# Fitting a minibinder to a surface of mixed charge and hydrocarbon

A surface that mixes charged and nonpolar side chains poses a chemical problem: a binder must cover the hydrocarbon without leaving nearby charges deprived of both water and a partner. The target here, a bacterial protein containing a carboxymuconolactone decarboxylase-like domain, presented such a surface to a 93-residue minibinder. Every complex described was modelled, and every binding outcome was predicted from those models rather than measured.

Target sequence: MSYDIDEEKMAAGAAIVEKLGLLSKANPSLGDDLRAHTLQALFGTIWTRDGLELQQRSLITLTTLIALNREHELVLHFRGARNLGIDRATIEEVILHVAHYAGWPVAITASGVLDTVWKEMDEEMTQ

Starting binder sequence: DDDDDSDEDLEEAARLFLRFLSNLRFDGIDSYRDLFREFARDLAAKIGRDNARDIVRALRGIVRDAERRARRNGRLSFLETLAQFRAYRDSVR

Predicted starting complex, target first:
Amino acid sequence: MSYDIDEEKMAAGAAIVEKLGLLSKANPSLGDDLRAHTLQALFGTIWTRDGLELQQRSLITLTTLIALNREHELVLHFRGARNLGIDRATIEEVILHVAHYAGWPVAITASGVLDTVWKEMDEEMTQ
Amino acid sequence: DDDDDSDEDLEEAARLFLRFLSNLRFDGIDSYRDLFREFARDLAAKIGRDNARDIVRALRGIVRDAERRARRNGRLSFLETLAQFRAYRDSVR
């Protein structure tokens, strides 16, 4: 699949990515088109829709990543959730809820990743 | 007379530059020299070496400034870099 570059959608996607603070050293094997598609379609078109608030979209994203056991992406989106003002207690409720639908092992993994990310972000704030 | 071709060249440069910025964000700031070389090559192939020359020179300066800011701030600012490109594009229309 190849999308033409839409300058305004790319800018809108970059603005969402900046709000989330997504610092990504992405896999170099991703093609240029998939990278551009991520910015303009995912972040620039979907994340900008009115039907859900950014925080709601973040929690949906976390739920999906927890259930699929996507640890590397969880690091990015736990940081994104914190940058959007979602507190740890809310994320812990999401993990508990998902444990009963997607299983204990993915929830235990997510809880460990959350703890690591929160500690790292707390350390960044003191330095 | 040449203004229509220059506008099309600038819009092609915008599309390629946005791909460059996307790739730079994903690959990280240390890749900027290799990625910019690819951008310049692709632009010259699409609009001709002579037509690309001034655009590449201006964008090299913009990208060097973006690299310095990224190293100082710990992150690439896509939007600030795009704004500098837009200012350049407006200045040459």

The binder met the target through its first and fourth helices. Each mutant carried one replacement in the binder and was compared with the reference, the best design up to that point.

## D27F

Introducing D27F into the binder greatly decreased its predicted affinity. In helix 1, D27 had formed a salt bridge with target R35, which a neutral phenyl ring cannot reproduce. That loss was a plausible cause, although the mutant could not be placed reliably on the target.

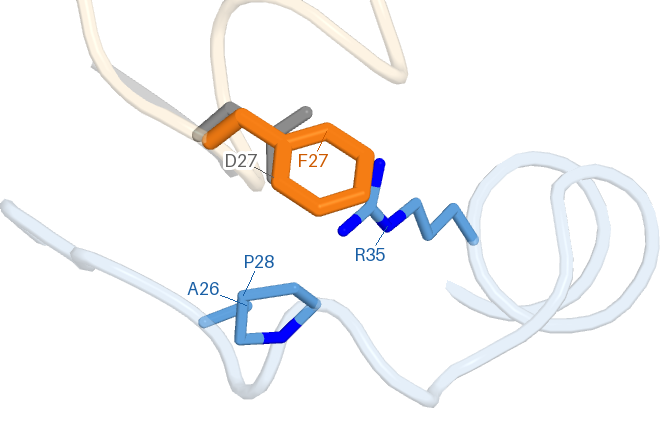
D27F is overlaid on the reference pose, with the old side chain in gray, the new one in orange and target A26, P28 and R35 in blue. Each close-up shows one of several predicted models, with close polar atoms joined by dashes; the description keeps to bonds found in a majority of the models.

## E38R

What E38R did was sharply reduce predicted binding. E38 lay in binder helix 2 and had no lasting contact with the target, and the mutant's binding position was uncertain. The contacts did not explain the cost of this charge reversal.

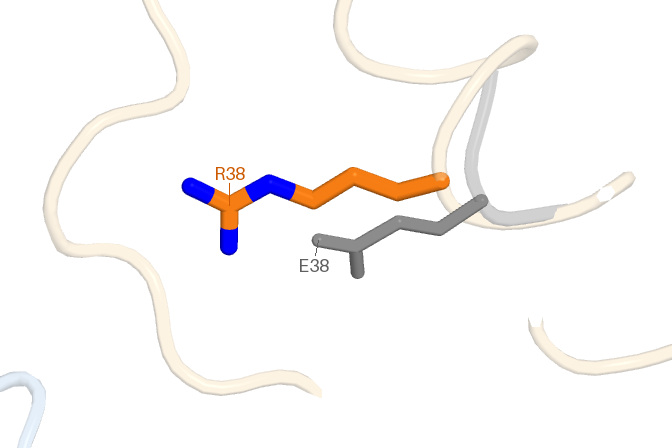
E38R is superimposed on the reference pose, with no target residue near enough to be drawn.

## R25N

As a result of R25N, much of the predicted affinity was lost. R25, in helix 1, had rested against target V17 and hydrogen-bonded to the backbone of target L22. The mutant gave no dependable complex, perhaps because asparagine lacks the reach and hydrocarbon stem of arginine.

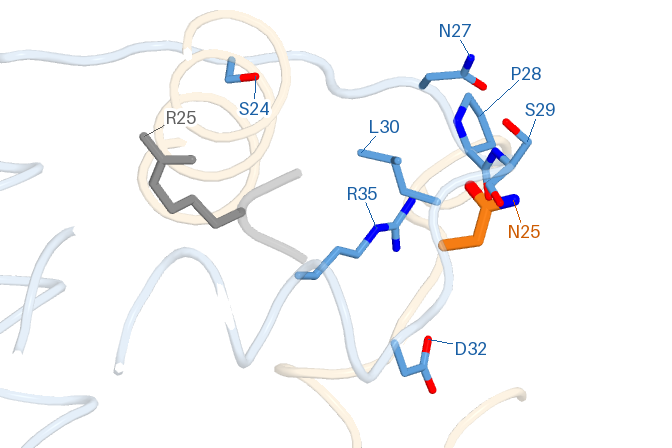
R25N is laid onto the reference pose beside target S24, N27, P28, S29, L30, D32 and R35.

## E11Q

Introducing E11Q greatly lowered the computed affinity. E11, in helix 1, had sat near the similarly charged target E7, so a neutral amide might have relieved repulsion. Instead, the model lost a well-defined binding arrangement, a result the contacts left unexplained.

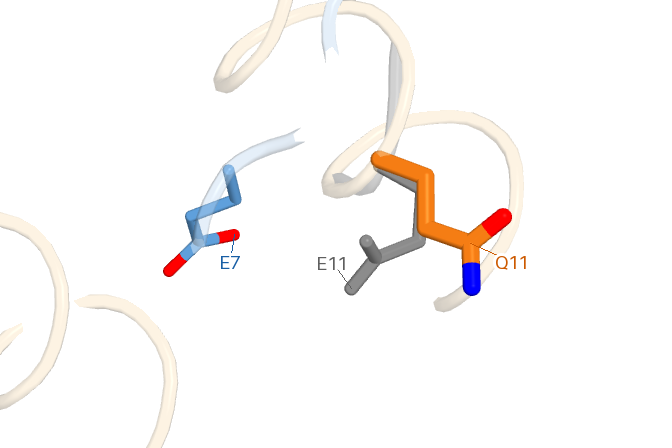
E11Q is overlaid on the reference pose near target E7.

## R19E

The effect of R19E was to reduce predicted binding severely. From helix 1, R19 had hydrogen-bonded to the backbone of target Y3 and formed a salt bridge with target D33. The mutant had no trustworthy placement, but glutamate would presumably forfeit both interactions and face an acidic neighbor.

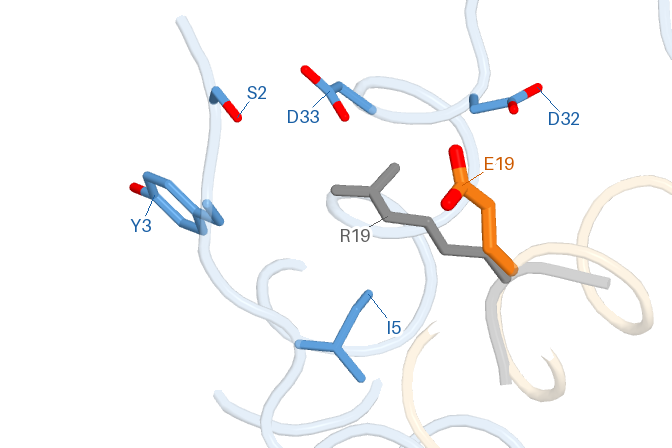
R19E is shown in the reference pose with target S2, Y3, I5, D32 and D33.

## S22M

With S22M, a large amount of predicted affinity was gained. S22, in helix 1, had only grazed target M10, R35, A36 and L39, whereas methionine packed against all four and D32. Its long, flexible side chain probably filled space that serine had left empty.

Neighboring contacts shifted too. Binder R19 switched its salt bridge from target D33 to D32, binder F26 reached target L39, binder F78 traded target L39 for M10, and binder R15 left target I5. This mutant replaced the starting design as the reference.

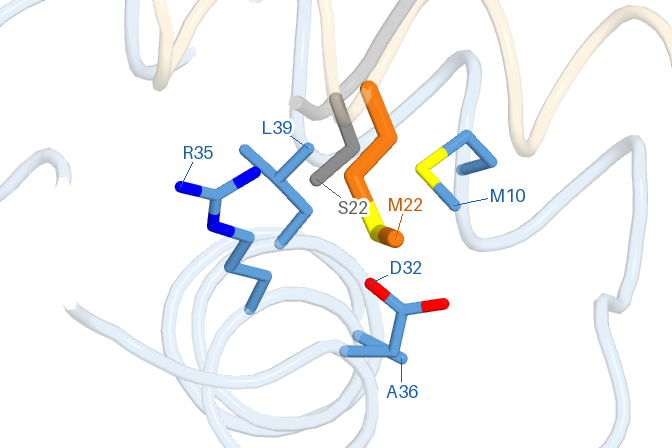
S22M is shown among target M10, D32, R35, A36 and L39.

## R19V

Introducing R19V into the new reference greatly decreased its predicted affinity. R19 had paired with target D32, lain against target I5 and hydrogen-bonded to the backbone of target Y3. Valine, like glutamate, left the complex poorly defined, suggesting that the position needed arginine's length and polar tip, beyond simply avoiding a negative charge.

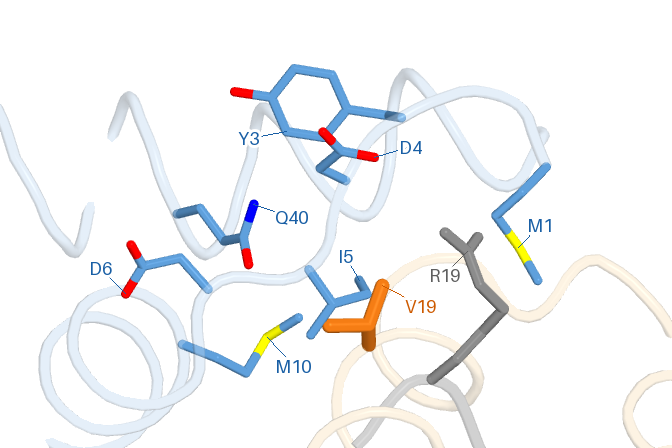
R19V is superimposed on the reference pose near target M1, Y3, D4, I5, D6, M10 and Q40.

## R25L

What R25L did was boost predicted binding. In the reference, R25 had formed a salt bridge with target E18 and touched target S24. Leucine settled against target L23 and L39 instead, while binder R15 regained target I5. Taken with R25N, this suggested that nonpolar surface mattered more here than charge. R25L was carried forward alongside S22M.

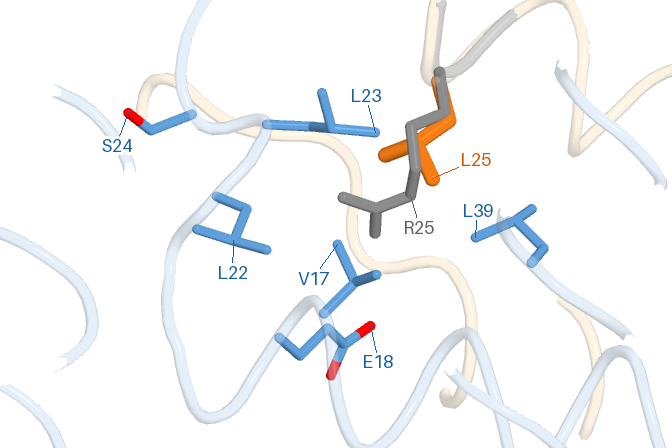
R25L is shown with target V17, E18, L22, L23, S24 and L39.

## L76F

As a result of L76F, predicted affinity was gained. At this binder loop position, leucine and phenylalanine alike only brushed target E18, so direct contacts did not explain the improvement. Elsewhere, binder E11 no longer lay close to the like charge of target E7, and binder L82 lost contact with target A11. The mutant became the reference.

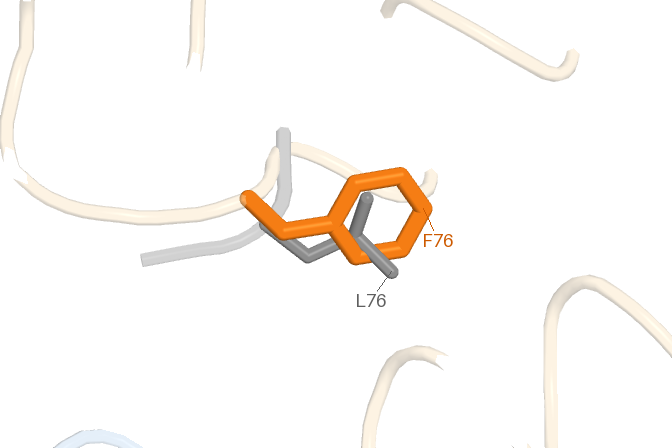
L76F is shown in close-up, with no target residue close enough to appear.

## D27Y

Introducing D27Y sharply decreased the modelled affinity. Tyrosine lay against target A26 and R35 and hydrogen-bonded to the latter, but the salt bridge was gone, as was the contact between binder F26 and target L39. Both aromatic replacements thus pointed to a need for aspartate's charge, or possibly its small size.

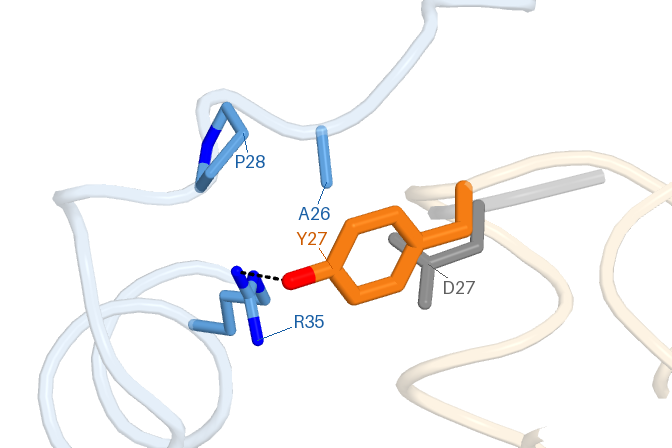
D27Y is shown beside target A26, P28 and R35.

## L79I

In essence, L79I left predicted binding about as it was. In helix 4, both isomers covered target A11, A15 and E18. Target E18 gained hydrogen bonds from the I79 backbone and binder S77, without evident benefit, and the reference kept leucine.

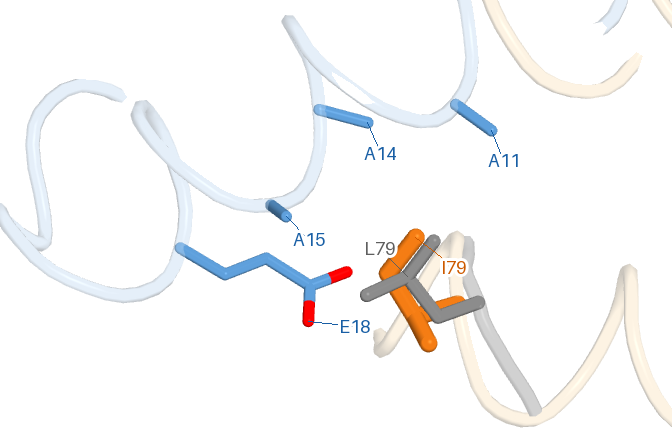
L79I is shown opposite target A11, A14, A15 and E18.

## M22I

With M22I, a great deal of predicted affinity was lost. Isoleucine retained target M10, R35 and A36 but gave up D32 and L39. Binder F26 also lost target L39, and new contacts from binder F78 to target L39 and binder L82 to target A11 did not compensate. The shorter, β-branched side chain apparently could not span the site.

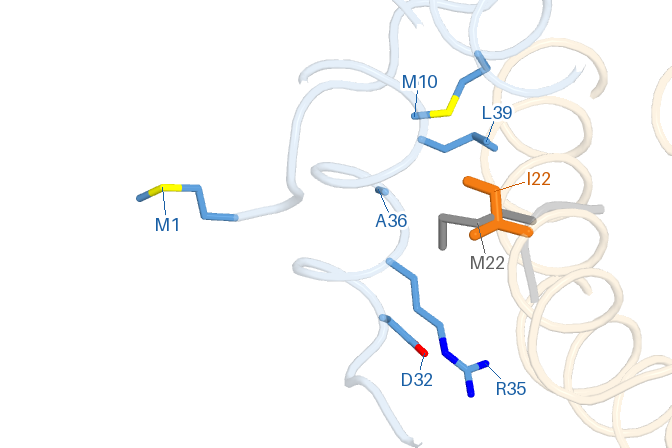
M22I is shown among target M1, M10, D32, R35, A36 and L39.

## L79W

Introducing L79W decreased the predicted affinity. Leucine had covered target A11, A15 and E18, whereas tryptophan held no consistent contact. Since isoleucine had been tolerated, the indole was probably too bulky to seat against this alanine-rich helix face.

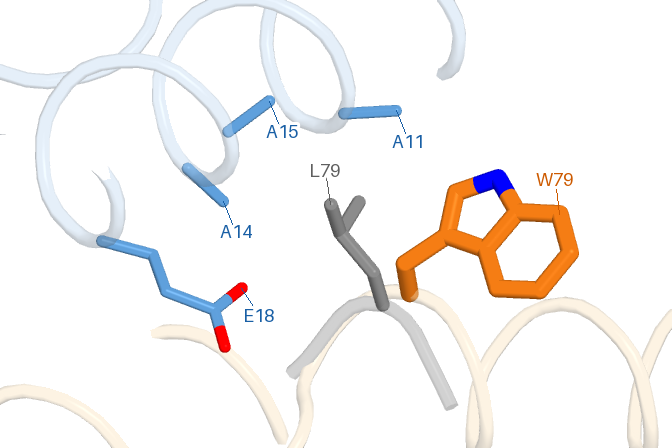
L79W is shown with target A11, A14, A15 and E18.

## M22V

What M22V did was greatly reduce computed binding. Of methionine's target partners, valine kept only M10 and R35. As with isoleucine, target L39 lost binder F26 and gained binder F78. Serine, isoleucine and valine had all fared much worse than methionine, supporting the inference that reach mattered here.

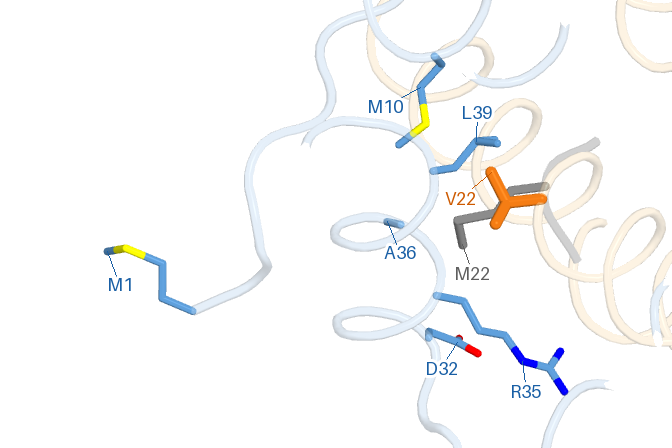
M22V is shown among target M1, M10, D32, R35, A36 and L39.

## L18W

As a result of L18W, predicted affinity fell steeply. Tryptophan preserved this helix 1 position's packing against target I5, E7 and M10, and added a hydrogen bond to E7. In binder helix 4, however, F78 lost target M10, L79 lost target A11, and R86 lost its salt bridge to target E7. The large ring may have disturbed the seating of that helix.

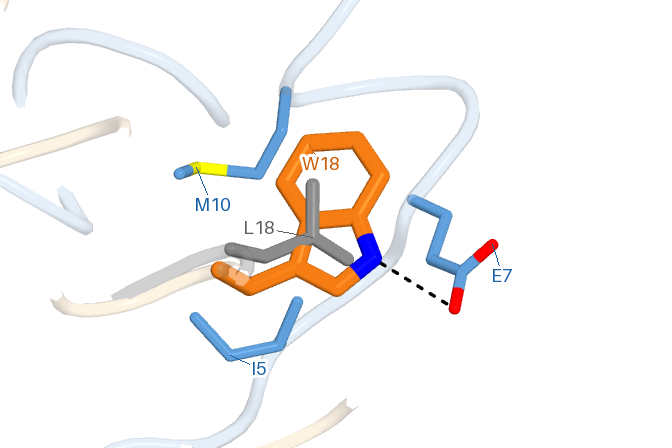
L18W is shown against target I5, E7 and M10.

## L18S

Introducing L18S lowered the predicted affinity, though less severely than L18W. Serine only skimmed target I5, E7 and M10, and binder L25 lost target L23. Binder E11 again approached the like charge of target E7, binder L82 gained packing on that glutamate, and binder F26 gained a backbone hydrogen bond to target S24. Serine probably underfilled a space that suited leucine.

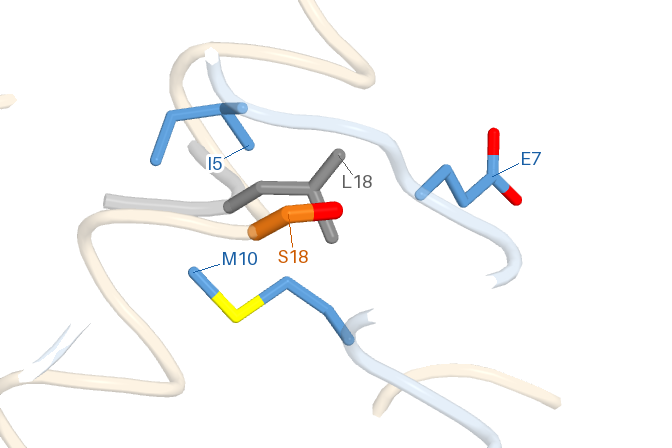
L18S is shown beside target I5, E7 and M10.

## The design carrying S22M, R25L and L76F

The best design combined S22M, R25L and L76F. It was predicted to bind far better than the starting binder, and its interface was modelled with confidence.

Final binder sequence: DDDDDSDEDLEEAARLFLRFLMNLLFDGIDSYRDLFREFARDLAAKIGRDNARDIVRALRGIVRDAERRARRNGRFSFLETLAQFRAYRDSVR

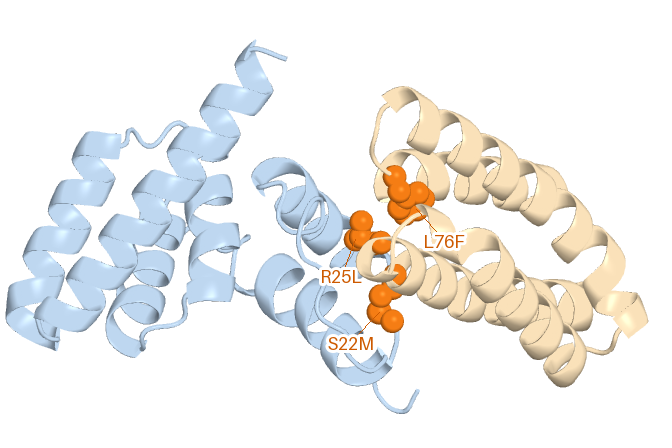
The whole final complex is shown with the target in pale blue, the binder in pale orange and the side chains from S22M, R25L and L76F as orange spheres.

## What the predictions favored

The predictions favored a closely fitted nonpolar center on binder helix 1: a medium-sized leucine at 18, a long, unbranched methionine at 22 spanning target M10 and L39, and leucine at 25 against target L23 and L39. On helix 4, either leucine or isoleucine suited position 79. Binder F26 and F78 added aromatic packing but were never varied, and phenylalanine was favored at 76 for unclear reasons.

Around this center, the models favored aspartate at binder position 27, paired with target R35, and arginine at 19, resting against target D32. Binder N23 hydrogen-bonded to target D32 and R35, while binder R86 and R89 engaged the acidic patch at target E7 and E8, although these binder positions went untested.

The changes to avoid, by these predictions, were short or β-branched residues at 22, small polar residues at 18 or 25, tryptophan at 18 or 79, aromatic rings at 27 and loss of arginine at 19, along with the unexplained E11Q and E38R. Added hydrocarbon appeared to help at the interface where it fitted the available space and preserved the contacts of binder R19 and D27.